The target is the catalytic subunit of a bacterial molybdopterin synthase, an enzyme of molybdenum cofactor biosynthesis. Its site spans strands, helices and connecting loops, with an aromatic and aliphatic centre and a charged rim.

Target sequence: MHIEILISPSVITPPASSVDAGVGALATFTGTVRGSENDQPISALVYEAYQPMAETVMHRLLTELAATHPCHFVFVQHRTGTVPVGEAAIHIAVQAKHRAPAFALLAAFMDRLKQDVPIWKTDTLPA

Starting minibinder, 63 residues: SKNLTKEERIVRFEAFIADYTRRKEAEMAKLGGGAREALRRKAERTVRMMRAKFEMFLAKEFQ

Co-folded model of the target and the binder:
Amino acid sequence: MHIEILISPSVITPPASSVDAGVGALATFTGTVRGSENDQPISALVYEAYQPMAETVMHRLLTELAATHPCHFVFVQHRTGTVPVGEAAIHIAVQAKHRAPAFALLAAFMDRLKQDVPIWKTDTLPA
Amino acid sequence: SKNLTKEERIVRFEAFIADYTRRKEAEMAKLGGGAREALRRKAERTVRMMRAKFEMFLAKEFQ
């Protein structure tokens, strides 16, 4: 499985995907910043990442998950710093032969991301 | 090196914590009273959370 990881303050613009002839599924997730956090109105979330440990842990986690959910390609992009409401904090694209492993890998990775990856929501900005 | 030692991991992580703390101290310097205290407590909780996750990473990497 080919893995690409980008953790940066850059605005997330999900790229147009190019797929090989053997890919039958492209599953994507985009996590956007909602207008409330802990039932309080906000204008932004602030993300901190401990790099390059964050990338190392993501890569290791995806490699582990691929043993159970074989996929061809995974692209993970996470934004750091101030992310305004309505903007993407994370984007993930998974390419696989079939949809089942693509969905399974994506879902399992999202659950483990919160638990294992050193990226934190450290602050909010007021509305 | 591609593979850092446990000690190199700790040194780099402590530098990250020091930089985060410095940035929060600069924010606190602009605040007074209860707002400063609230930010200090939040920053301390955040640092404890960061350390806990780093310790889990060290344990897994160097078991």

All structures and outcomes here are computed predictions, and none has been confirmed by experiment.

The binder's first helix lays F13 and F16 against target Y50, while its second covers target M53 and W120. Each step mutates the template, meaning the best design so far.

Step 1, F16M, is predicted to be harmful. The binder's phenylalanine rests against target A49, Y50 and W120, whereas the methionine variant cannot be placed reliably. A broad, rigid ring probably fits between those aromatics better than a flexible chain, and F16 stays.

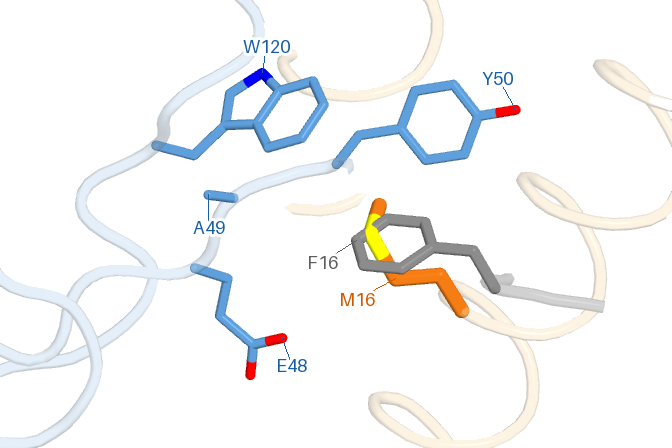
F16M, with the old side chain gray, the new one orange, and target E48, A49, Y50 and W120 blue. Each close-up shows one of several predicted models, with close polar atoms joined by dashes; the text follows the consensus of the predictions, so the two can differ.

Step 2, R9N, leaves computed binding about level. On the first helix, arginine only grazes target Y50, while asparagine hydrogen-bonds to it through both backbone and side chain. Binder R12 also reaches Y50, but binder F13 loses its backbone bond there, so the changes may cancel. The template is unchanged.

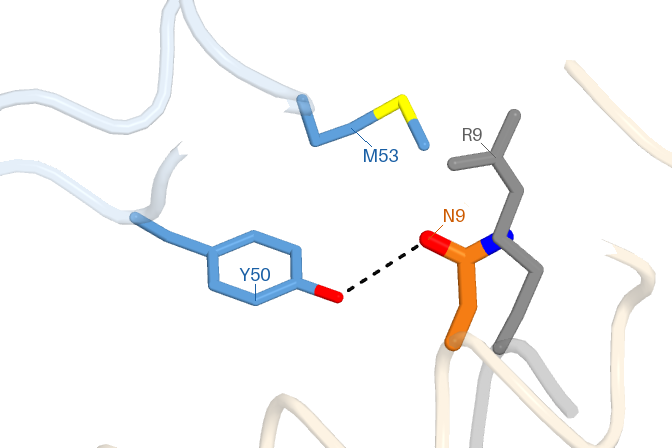
R9N beside target Y50 and M53.

In step 3, K53R is predicted to be harmless. This second-helix lysine hydrogen-bonds to the target backbone at K114 and V117. Arginine bonds to Q115 and V117 and still lies against target W120, apparently an even trade, so lysine stays.

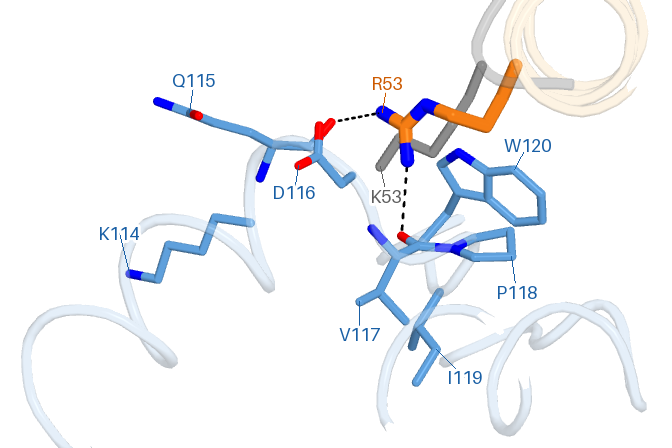
K53R with the target stretch from K114 to W120.

Step 4 is E61W, and the modelled interaction hardly moves. Near the end of the second helix, a salt bridge to target R60 gives way to packing against target R60 and L61, while binder K53 loses its hold on target V117 and P118. The mutation is not kept.

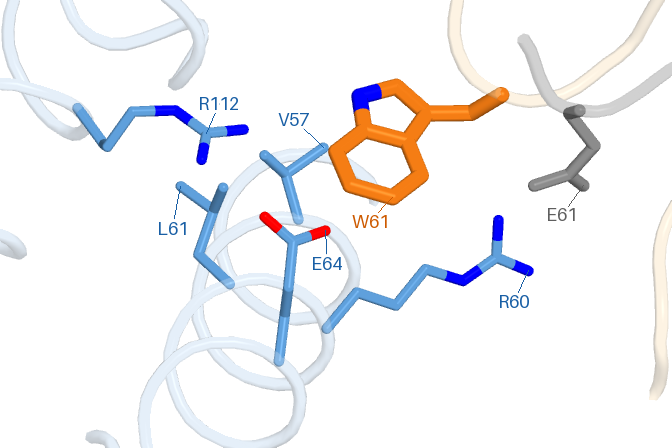
E61W near target V57, R60, L61 and E64.

With F57I in step 5, computed binding goes up sharply. Both side chains reach from the second helix to target M53 and V57. Isoleucine adds target P118, and binder K42 settles against target D123. A compact, branched side chain may fit this hydrophobic patch more comfortably than a ring. F57I enters the template.

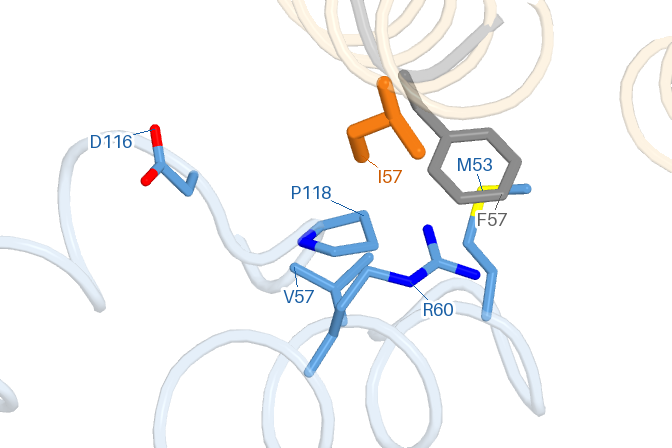
F57I among target M53, V57, D116 and P118.

Step 6 tries R9N on this template, and the modelled interaction gets stronger. Here arginine lies against target M53, and asparagine keeps that contact while adding backbone and side-chain hydrogen bonds to target Y50. Among other shifts, binder L4, R12 and F16 pick up target P52, Y50 and E48 respectively, though binder F13 again loses its backbone bond. R9N is carried forward. Its different result from step 2 suggests that its value depends on how the rest of the binder sits.

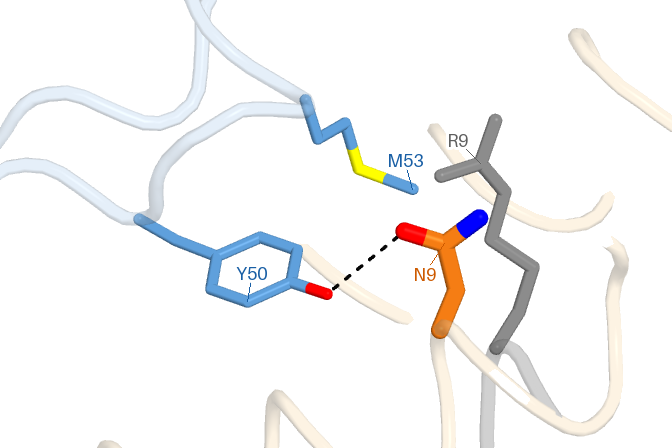
R9N shown with target Y50 and M53.

Step 7, N9E/M50I, makes no real difference to computed binding. Glutamate preserves the hydrogen bonding to target Y50, and isoleucine on the second helix touches target W120 as methionine does. Nearby contacts shuffle, but both positions seem to keep their jobs. Neither mutation is retained.

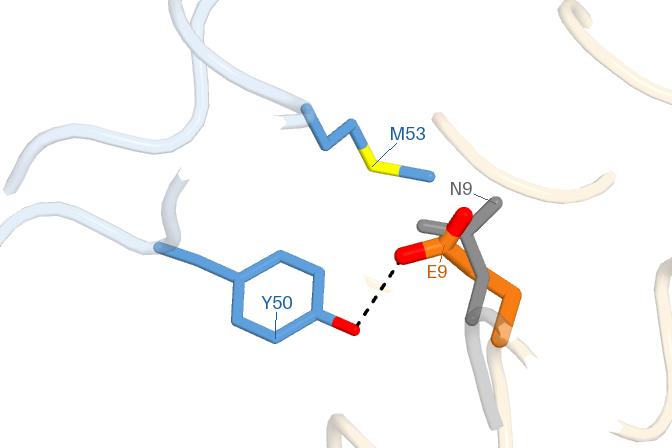
N9E next to target Y50 and M53.

I57V, in step 8, is predicted to be harmless. In the current template, isoleucine touches target M53, D116, V117 and P118, and valine keeps only M53. The gain in step 5 may therefore owe more to removing the ring than to reaching P118. I57 stays.

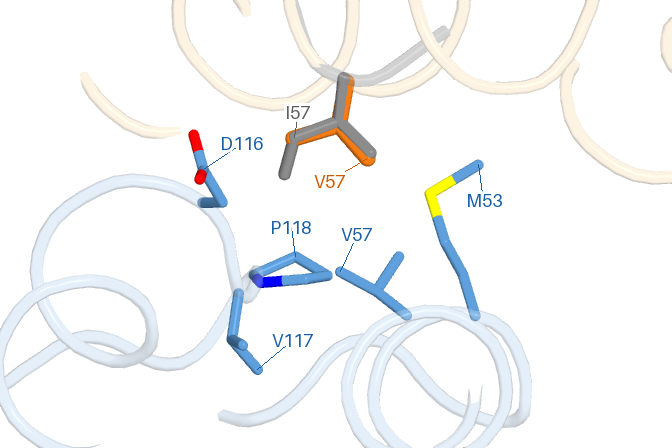
I57V with target M53, D116, V117 and P118.

In step 9, R12H leaves the modelled interaction much as it is. Either side chain leans from the first helix onto target Y50, so the contact does not appear to need arginine's length or charge. The template keeps R12.

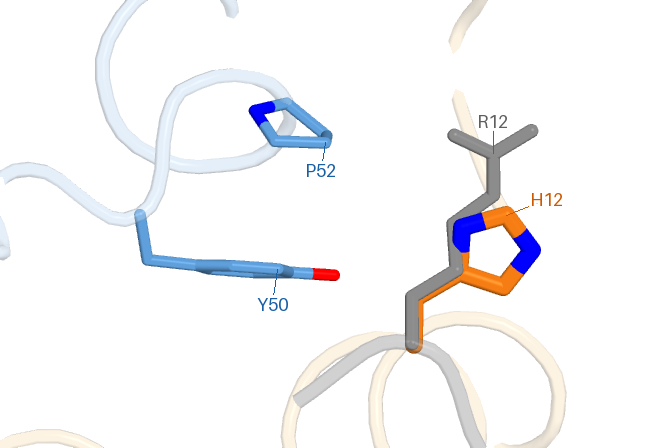
R12H beside target Y50 and P52.

Step 10 is M49Q, and computed binding holds steady. The second-helix methionine lies against target W120, which the more polar glutamine only brushes. That contact looks dispensable, but the mutation is not adopted.

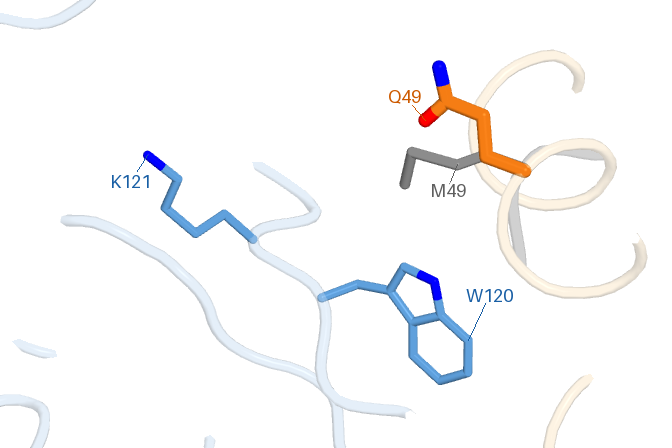
M49Q near target W120 and K121.

Step 11, K42R/M50F, makes the modelled interaction weaker. On the second helix, arginine turns a marginal contact into a salt bridge with target D123, and phenylalanine extends from target W120 to E48 and T122. Meanwhile binder F16 loses target E48, and binder K53 shifts a backbone bond from target K114 to Q115. The larger ring may crowd its neighbours, but neither mutation is tested alone. Both are dropped.

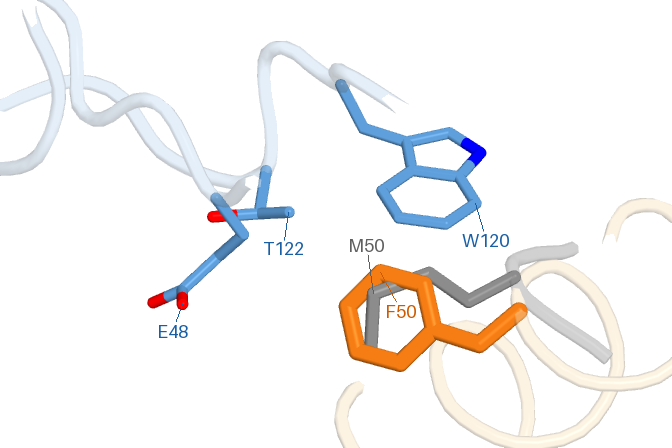
M50F with target E48, W120 and T122.

With N9I/K53L in step 12, computed binding goes down steeply. Isoleucine keeps the backbone bond to target Y50 but cannot make the side-chain one. Leucine still touches target D116 and W120 but gives up lysine's bonds to the target backbone at K114 and V117. Lost hydrogen bonding is a plausible cause, though this pair cannot show which position matters. The template stands.

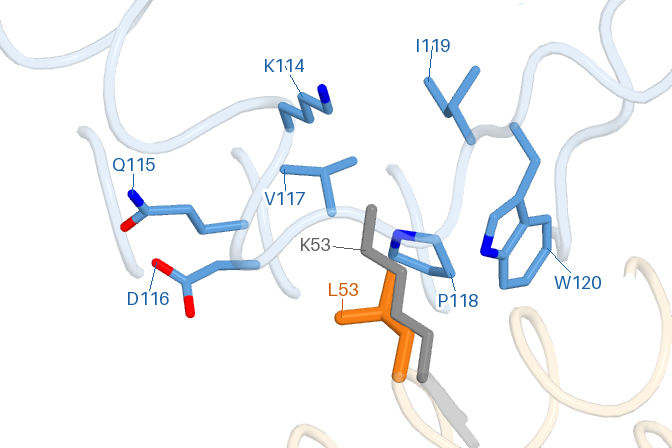
K53L along target K114 to W120.

Step 13, K24M, is predicted to be harmless. The first-helix lysine forms a salt bridge with target D123, while methionine finds no lasting partner. Binder E27 also stops sitting close to that aspartate, so reduced repulsion might offset the loss. K24 remains.

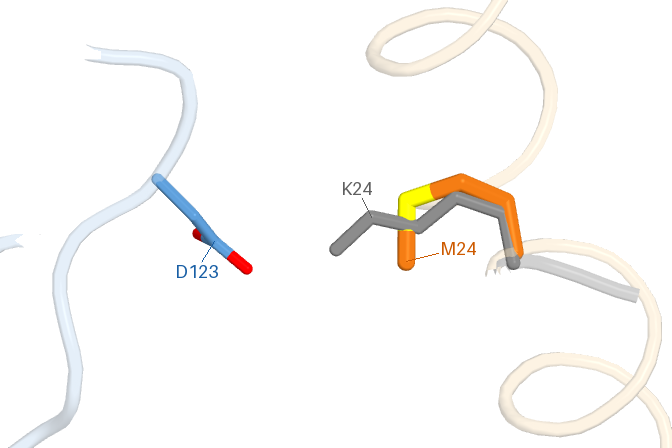
K24M and target D123.

In step 14, K53A leaves computed binding essentially unchanged and is not kept. Alanine retains only the contact with target W120, so lysine's backbone bonds appear optional. The drop in step 12 then more likely reflects N9I, a poor fit of leucine, or the combination.

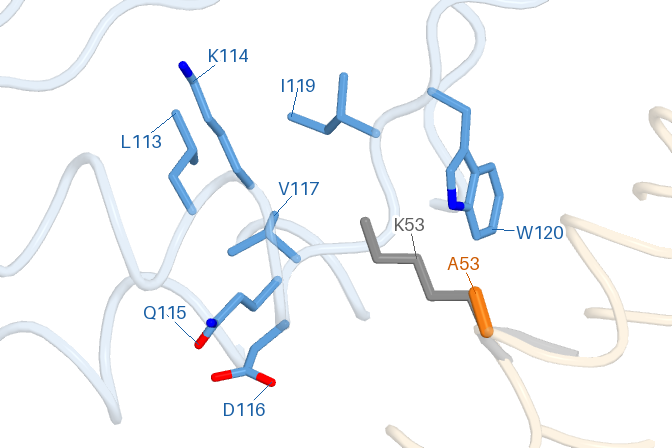
K53A with target K114, D116, V117 and W120.

Step 15, R12G/T46V, is predicted to be helpful. Glycine gives up most of the contact with target Y50, valine on the second helix meets target T122 as threonine does, and binder K53 gains a bond to the backbone of target I119. Swapping a hydroxyl for a methyl may improve packing, but the contacts do not clearly explain the gain, and neither mutation can be credited alone. Both join the template.

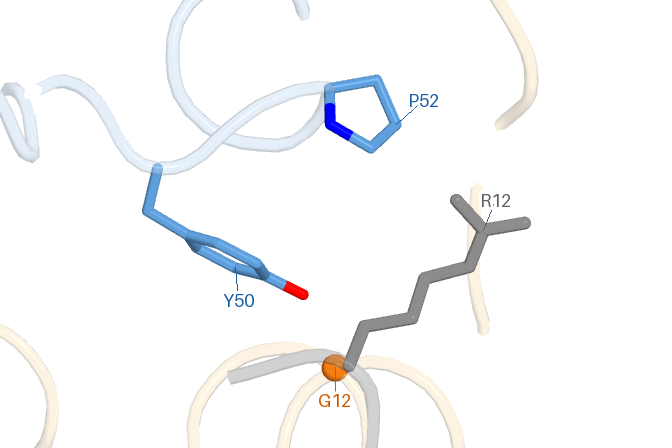
R12G beside target Y50 and P52.

Step 16 is N9H, and the modelled interaction is about as strong as before. Histidine keeps the hydrogen bonds to target Y50 and the contact with target M53, and adds packing against Y50 and P52. Elsewhere, binder K53 loses its bond to target I119, and binder K60 approaches the like-charged target R112. N9 stays.

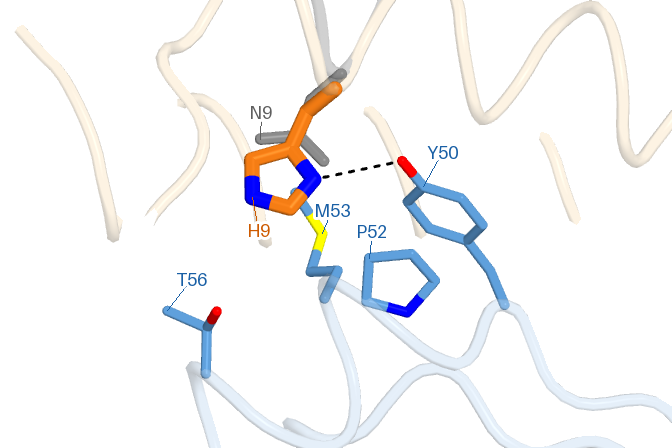
N9H among target Y50, P52, M53 and T56.

The best design overall is the template from step 15, which carries R9N/R12G/T46V/F57I and is predicted to bind far better than the start.

Final sequence: SKNLTKEENIVGFEAFIADYTRRKEAEMAKLGGGAREALRRKAERVVRMMRAKFEMILAKEFQ

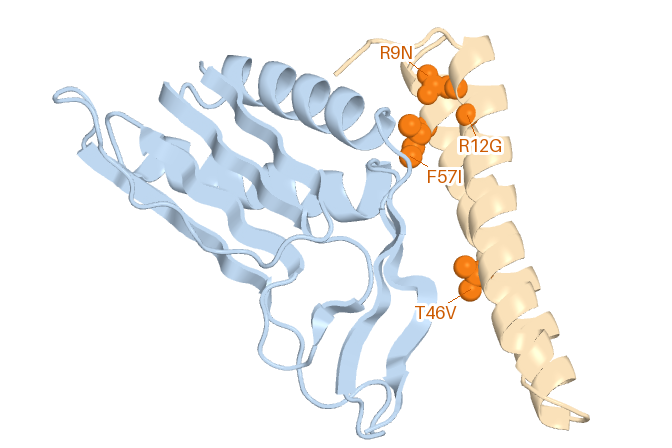
The final complex, with the target pale blue, the binder pale orange and side chains that differ from the start as orange spheres.

The predictions favor a binder that covers target Y50, M53 and W120 with a hydrophobic face, here built around binder F13, F16, M50, F54 and I57. Binder position 16 does better with phenylalanine than methionine, while position 57 prefers a compact, branched isoleucine or valine. Once I57 is present, position 9 favors a side chain that hydrogen-bonds to target Y50, as asparagine, histidine and glutamate all do. G12 and V46 are favored as a pair.

The rim appears more forgiving, since binder positions 24, 49, 53 and 61 each accept a substitution with little change in computed binding. The predictions argue against losing the ring at binder position 16, keeping phenylalanine at 57, and introducing either the bulkier K42R/M50F pair or the nonpolar N9I/K53L pair.